# Mutating a minibinder against an MD-2-related lipid-recognition protein

The target was the MD-2-related lipid-recognition domain-containing protein from Ignelater luminosus.

Target sequence: MKEIILLKTIILLSSISEVLTYHQSDYRVISEWYEFIPNVKYLQNFKYINFKYNRTFHALNASAYLKINVGNNVAFSTQAYKFSSNEYRLFPLQFDANLCVCLKEDTFGLQNVYNCGNAPRCPIVKGNYSMCNWQPDYNKFPPYMPTGRYRLDLNFTYFGDMICLAKWQLEITRDIVKFPKN

Starting binder: DEEARERIIRALYRALPRAERAAEMAYEAWMDYNEEERELEERERRNGRESEEDRRRMEFIRFIKAILQIIIFALLRIINFLQKALKALEEQ

A model of the two together, with the target as the first chain:
């Protein structure tokens, strides 16, 4: 009985998700493929190209017309899946965040979307938007993820309605041996 | 004090891999329980009903997964703190 009450309390507390400002220098990320599923209710003329500048730099160009004002009310949720036994299986990293908060606080290093193109600034209004030569800031990803192949599902929503779903396949790799400086 | 700084840096280098190993174990345990839960859910779908034993096992699994997820996020905060502390001390 008390253990069930404790579990419900723990679950409630763990469901209050806040995005931490992360830093890591433990692993490298090799981007494999992006796929986007836009909702035509919100996005028109959605185009994207995933490309390699060189062997170590993958980048994304994307553009779309946003059909409605969404203000500061875009949420995104990220669910990780790890490749195991010939399929992508649920992995226990999930993040829920407000997009505009993340853009303001540079969560996940997201402010680098402004380096090229015309990324939306908050509050977000309808209009043409683009990003170019964009690569996530992998040093702002969560520390210590197991080596392997992953798919991250990013769901962008406006009051529960999907704006766009992004599916991102990547690989986390490490050097064989790490030595401390001393 | 430079000696004290170096002692702290060495302690951080010892603590970080321990926190990382704990996180790896927690991830692996969570994934194992998640696979068992999926198998039980598939059995229920095939059989069209839920046995009492399977219901209790699934309740236990969900409880343990919740605990492990809390542990994983706590370890991520610890690892993040250790990495930030190390970076700050080494940049002096």
């Amino acid at each position: 009985m008390k253990e069930i009450i404790l579990l419900k309390t723990i679950i409630l507390l763990s469901s209050i998700s806040e995005v931490l400002t992360y830093h890591q220098s433990d692993y490298r990320v090799i981007s494999e493929w992006y796929e986007f599923i836009p909702n035509v209710k919100y996005l028109q003329n959605f185009k994207y190209i995933n490309f390699k500048y060189n062997r170590t730099f993958h980048a994304l160009n994307a553009s779309a017309y946003l059909k409605i004002n969404v203000g500061n009310n875009v949420a995104f949720s990220t669910q990780a899946y790890k490749f195991s036994s010939n399929e992508y299986r649920l992995f226990p990293l999930q993040f829920d965040a407000n997009l505009c908060v993340c853009l303001k606080e540079d969560t996940f290093g997201l402010q680098n979307v402004y380096n090229c193109g015309n990324a939306p600034r908050c509050p977000i209004v309808k209009g043409n938007y683009s990003m170019c030569n964009w690569q996530p800031d992998y040093n702002k990803f969560p520390p210590y993820m197991p080596t392997g192949r992953y798919r991250l599902d990013l769901n962008f929503t406006y009051f529960g309605d999907m704006i766009c779903l992004a599916k991102w396949q990547l690989e986390i790799t490490r050097d064989i041996v790490k030595f401390p400086k001393n | 004090d430079e000696e004290a700084r170096e002692r702290i840096i060495r302690a951080l280098y010892r603590a970080l891999p321990r926190a990382e190993r704990a996180a790896e174990m927690a991830y692996e345990a969570w994934m194992d329980y998640n696979e068992e839960e999926r198998e039980l859910e598939e059995r229920e779908r095939r059989n069209g009903r839920e046995s009492e034993e399977d219901r209790r096992r699934m309740e236990f699994i969900r409880f343990i997964k919740a605990i492990l997820q809390i542990i994983i996020f706590a370890l991520l905060r610890i690892i993040n703190f250790l990495q930030k502390a190390l970076k700050a001390l080494e940049e002096q």

Every structure and outcome here was computed rather than measured, so each statement about binding is a prediction from a modelled interface.

1. The first trial combined A23T in the binder's helix 1 with I70Y in helix 2, and the modelled interaction got weaker. Binder A23 had rested against target Y144, whereas neither new side chain held a steady contact. The binder shifted, and its Y27 lost a hydrogen bond to the target's Y144 backbone. Branched threonine may have fitted poorly where alanine sat, though the tyrosine could also have been responsible. The starting design remained the running best.

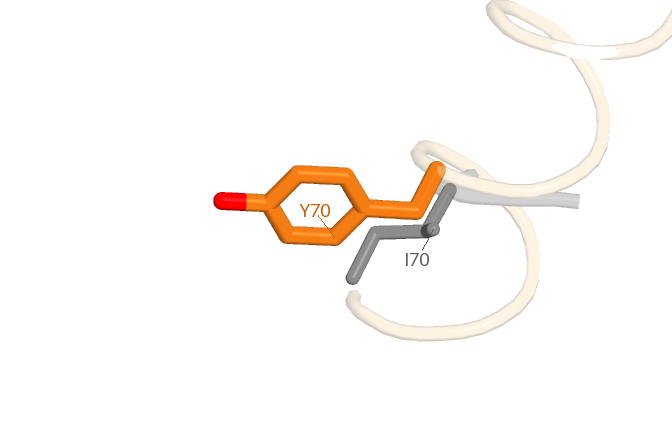
I70Y, with the old binder laid onto the new pose, shows the old side chain in gray and the new in orange, with no target residue (blue in other close-ups) near enough to draw. These views use one predicted model apiece and draw its polar contacts as dashes; the text counts only contacts that most of the models share.

2. Together, E20L, W30F, L76I and R77L were predicted to destabilize the complex severely. On helix 1, E20 had touched target Y144, and W30 had covered target L90, F91 and P92. On helix 2, L76 had met target P143, and R77 target L20. The variant could not be placed reliably, so no single mutation could be blamed.

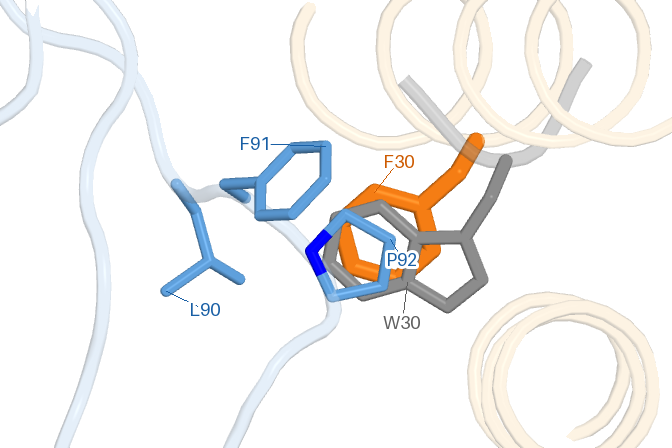
W30F is shown beside target L90, F91 and P92.

3. Pairing W30F with F73Y gave a better predicted binder, which became the running best. The smaller ring at binder position 30 kept contact with target L90 and P92, while Y73 gave up phenylalanine's contacts with target L93 and F95 and only grazed Q94. The pose shifted, bringing binder M31 against target P146 and binder N34 against target R89. The gain may have come from this repositioning, since the mutated residues' own contacts did not explain it.

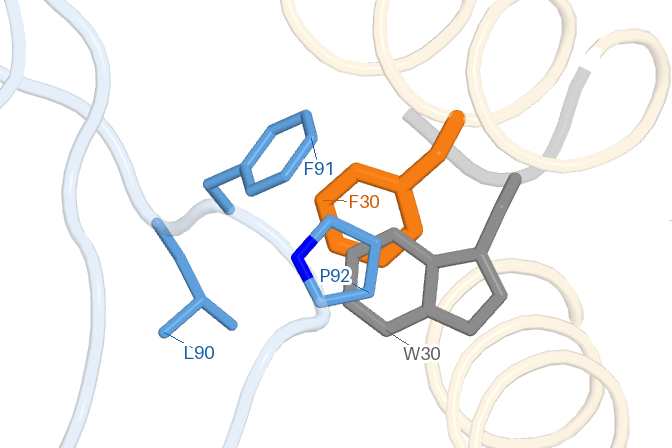
W30F is shown with target residues L90, F91 and P92.

4. With F63I and A66V, both in helix 2, the design was predicted to bind more weakly. Neither position touched the target steadily before or after, so the contacts offered no explanation. Isoleucine and valine branch close to the backbone and tend to suit helices less well, which may have mattered.

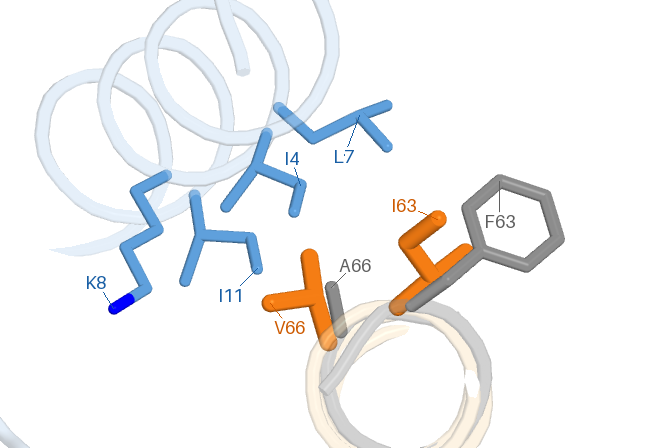
F63I and A66V appear near target I4, L7, K8 and I11, with the old binder laid onto the new pose.

5. The mutations E20V, E24L, E35S and F63M were expected to hurt badly. Binder E20 had hydrogen-bonded to target Y144, with binder E24 at the edge of that residue, and binder E35 had hydrogen-bonded to target S85. Binder F63 had no steady partner. No dependable pose emerged, perhaps because so many polar groups along helix 1 changed at once.

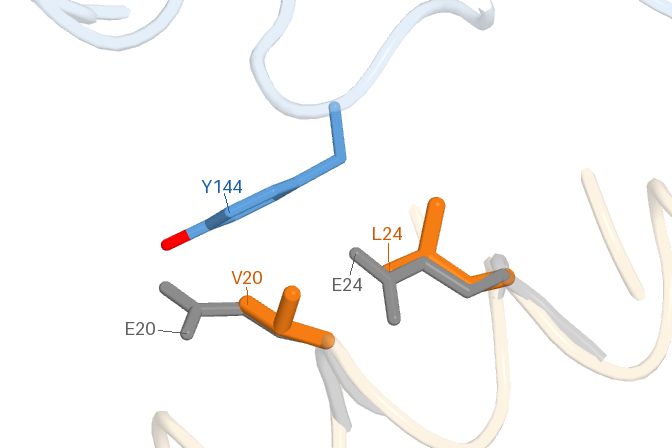
E20V and E24L appear beside target Y144, with the variant laid onto the earlier pose.

6. Combining A66V with N80D produced a far poorer predicted binder. Its placement was uncertain. In the running best, N80 on helix 2 had hydrogen-bonded to the target backbone at V19 and T21 and leaned on L20 and Y22. Aspartate has a similar shape, but it carries a charge and lacks the amide's hydrogen-bond donor. Suspicion fell on N80D, since A66V had accompanied a milder loss in trial 4.

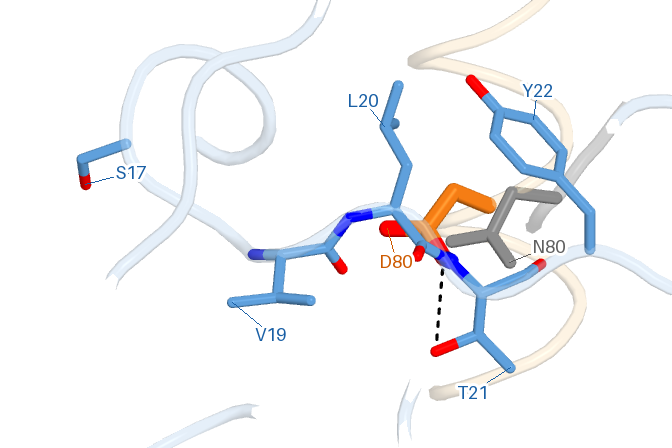
N80D is shown among target S17, V19, L20, T21 and Y22.

7. After Y27L and F81W, the modelled interaction got much weaker. On helix 1, leucine still reached target F91, P92 and P146, as tyrosine had, while binder position 81 had no steady contact either way. Elsewhere, binder M31 lost target P146, and binder R77 lost target L20. A broad aromatic ring probably covered the target's phenylalanine and prolines better, although Y27L was not tested alone.

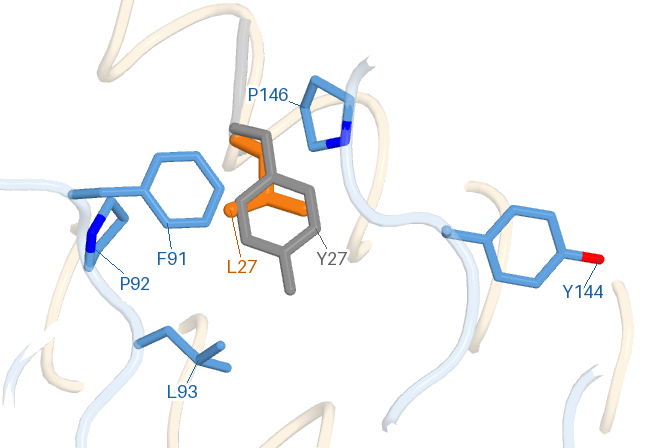
Y27L is shown with target F91, P92, L93, Y144 and P146.

8. The helix 1 mutations E20D and E37Q were predicted to destabilize the complex greatly. The shorter D20 still touched target Y144 but no longer hydrogen-bonded to it. Neutral Q37 lost glutamate's salt bridge to target R89, and binder N34 and E41 let go of that arginine too. The loosened hold on R89 was a plausible cause.

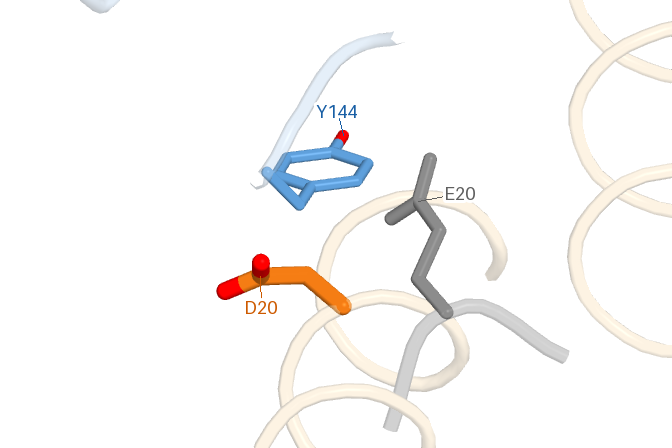
E20D is shown next to target Y144.

9. A design carrying E24V, F30W, L76I and N80H was predicted to bind far more weakly. It found no convincing position on the target. Beforehand, binder E24 had brushed target Y144, binder F30 had lain on target L90 and P92, and the backbone of binder L76 had hydrogen-bonded to target Y22. A bulkier histidine may have been unable to reproduce N80's bonds to the target backbone, but its share of the loss was unclear.

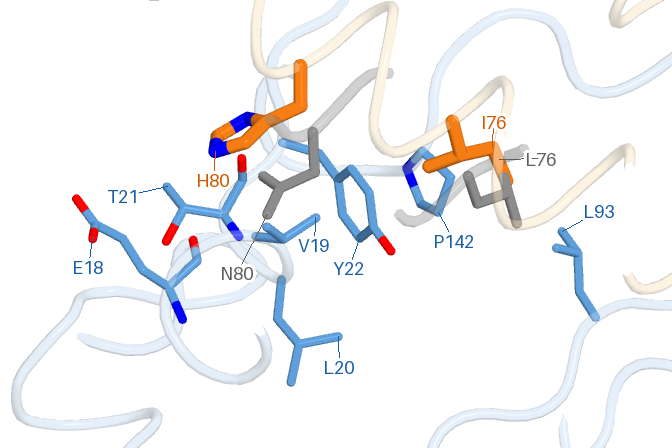
N80H and L76I are shown with target E18, V19, L20, T21, Y22, L93 and P142.

10. E35R and E41M, both on helix 1, made the modelled interaction much weaker. Binder position 35 traded a hydrogen bond with target S85 for a positive charge close to target R89. Methionine at 41 removed a likely repulsion from target E87, but also the salt bridge to R89. As in trial 8, the target's arginine seemed to favor acidic neighbors, and a new bridge from binder R38 to target E87 did not compensate.

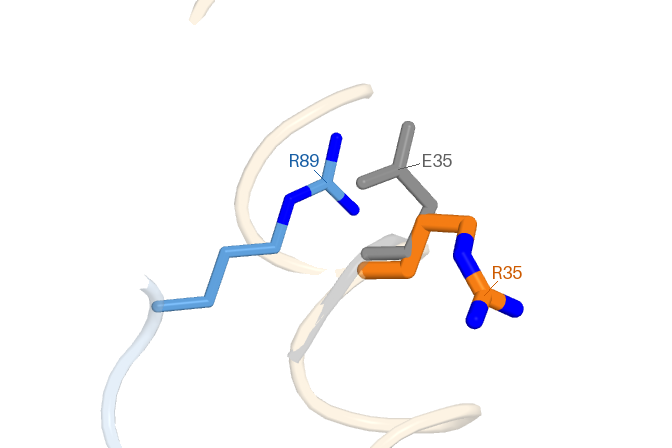
E35R appears beside target R89, with the old binder laid onto the new pose.

11. E20K and K84Q were predicted to stabilize the complex, and both entered the running best. Binder K20 lost glutamate's hydrogen bond to target Y144 but still lay against it, and gained a salt bridge to target D26. On helix 2, Q84 dropped lysine's bond to the target's V19 backbone and only skimmed H23. As the pose shifted, binder A23, E24 and Y27 all gained contacts with target Y144, which may explain the improvement.

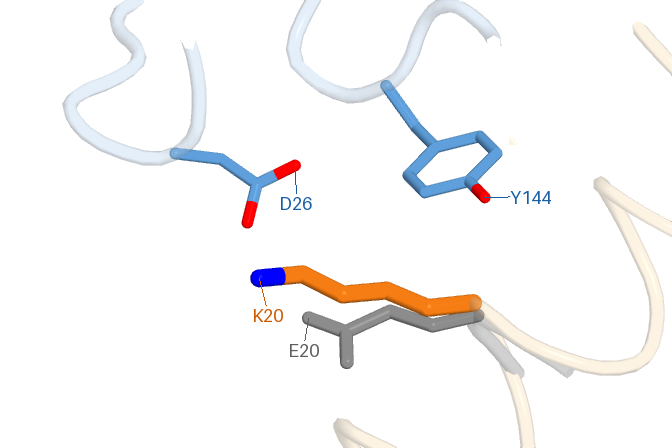
E20K appears with target D26 and Y144, with the old binder laid onto the new pose.

12. Next came A4E with N80D, a poorer predicted binder. Binder position 4 made no steady contact in either form. Binder D80 stayed against target Y22 and added hydrogen bonds to H23. On helix 1, however, K20 lost its bridge to target D26, and Y27 its bond to the target's Y144 backbone. The local gain may have been outweighed by these more distant losses.

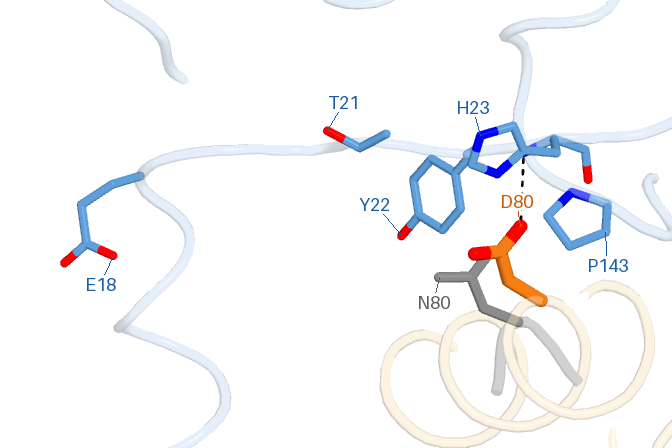
N80D is shown among target E18, T21, Y22, H23 and P143.

13. K20A, E24Q, I70S and R77Q were together expected to hurt a great deal. The variant had no trustworthy pose. Binder K20 and R77 had formed salt bridges to target D26 and E18, respectively, binder E24 had hydrogen-bonded to target Y144, and binder I70 had nestled against target L7 and I11. Removing charge pairs and hydrophobic surface together probably left too little to orient the binder.

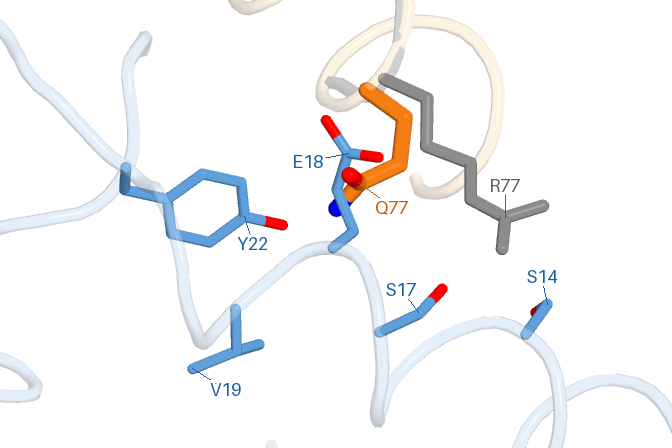
R77Q appears with target S14, S17, E18, V19 and Y22, with the variant laid onto the earlier pose.

14. With F30L and E35V, the modelled interaction became far weaker. No reliable arrangement of the complex emerged. Binder F30 had spanned target L90, F91 and P92, while binder E35 had bonded to target S85 and R89. Leucine lacks the flat aromatic face, and valine's side chain can form neither a hydrogen bond nor a salt bridge, so either change could have contributed.

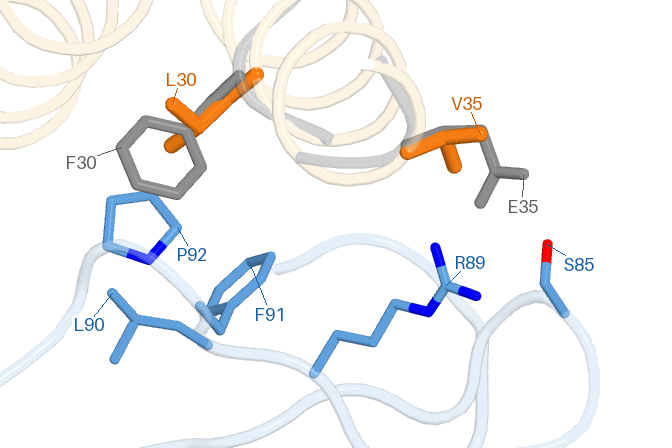
F30L and E35V appear with target S85, R89, L90, F91 and P92, with the variant laid onto the earlier pose.

15. The design with E6Q, E24D, R38K and Y73M was predicted to bind more tightly and became the running best. Binder Q6 stayed out of contact, and binder D24 kept the hydrogen bond to target Y144. Binder R38 had put its charge close to target R89, whereas K38 formed a salt bridge with target E87 and a hydrogen bond to the S85 backbone. Flexible, nonpolar M73 exchanged tyrosine's bond to the target's Q94 backbone for contact with F95, while keeping L93. Nearby, binder Q69, L76 and I79 gained target Q94, L93 and Y144, respectively. Better charge pairing and a closer fit of helix 2 may both have helped.

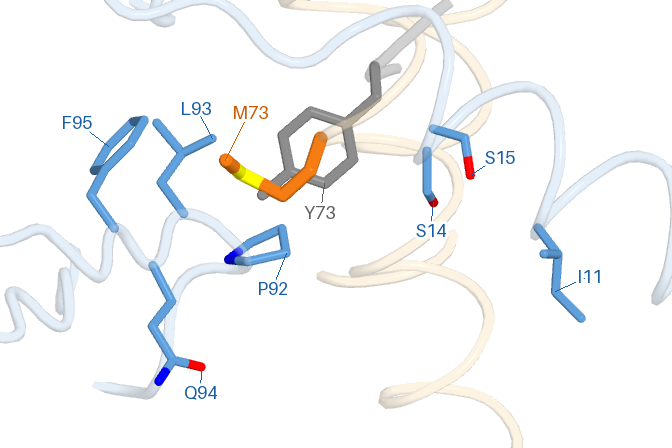
Y73M is shown with target I11, S14, S15, P92, L93, Q94 and F95.

16. F30M with E41Q was predicted to destabilize the complex sharply. Where the binder's phenylalanine had covered target L90, F91 and P92, methionine reached only P92. Binder Q41 lost the salt bridge to target R89, although binder E35 picked one up. The result echoed trials 10 and 14, suggesting that the ring, the acid or both mattered.

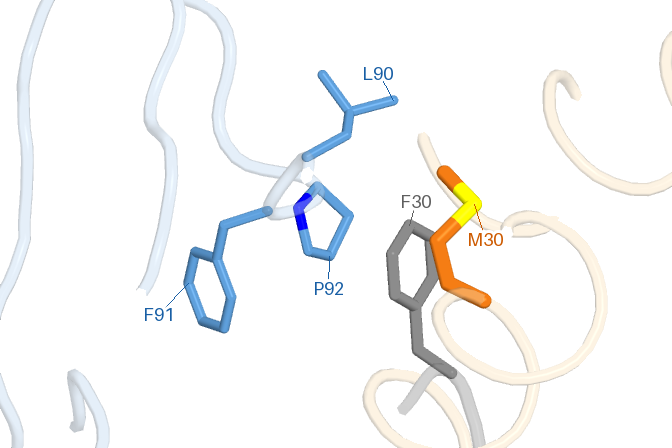
F30M is shown beside target L90, F91 and P92.

17. K38Y and L76E yielded a much poorer predicted binder. Binder Y38 still touched target E87, but without lysine's salt bridge or its bond to the target's S85 backbone. On helix 2, L76 had sat against target L93, P142 and P143, a patch that glutamate hardly engaged, and binder Q69 lost its bond to target Q94. Placing a charge against that nonpolar surface was probably costly, though the mutations were not separated.

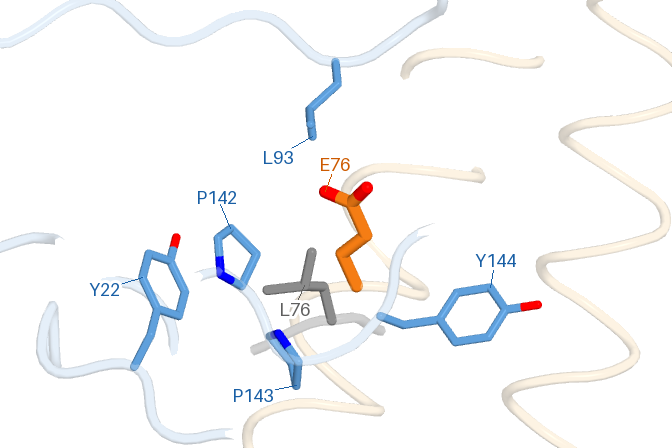
L76E is shown among target Y22, L93, P142, P143 and Y144.

The best design overall came from trial 15 and was a far better predicted binder than the start. It carried E6Q, E20K, E24D, W30F, R38K, F73M (by way of tyrosine) and K84Q.

Final binder: DEEARQRIIRALYRALPRAKRAADMAYEAFMDYNEEEKELEERERRNGRESEEDRRRMEFIRFIKAILQIIIMALLRIINFLQQALKALEEQ

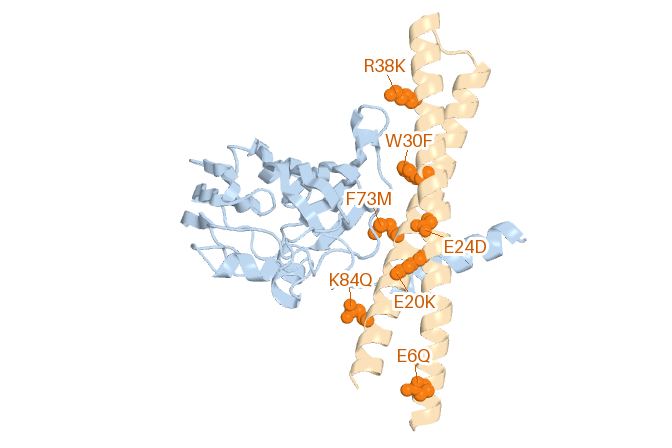
The whole final complex is shown with the target in pale blue, the binder in pale orange and the side chains that differ from the start as orange spheres.

What did this target want from a binder? Because mutations always came in groups, the preferences at single positions were inferences. The predictions favored nonpolar cover for the target stretches from L90 to F95 and from P142 to P146. Helix 1 supplied aromatic rings at Y27 and F30, supported by M31, and helix 2 supplied the hydrophobic I72, M73, L76 and I79. Around target Y144, the favored binder had a long side chain at 20, a small alanine at 23 and a hydrogen-bonding acid at 24.

Around that core, the predictions favored matched polar partners: binder E37 and E41 for target R89, binder K38 for target E87, binder E35 for target S85, and the neutral amide of binder N80 for the target backbone at T21 and H23. They disfavored designs that replaced the rings at binder positions 27 or 30 with nonaromatic side chains, stripped acids from around target R89, put a charge at binder position 76, or exchanged binder N80 for aspartate or histidine.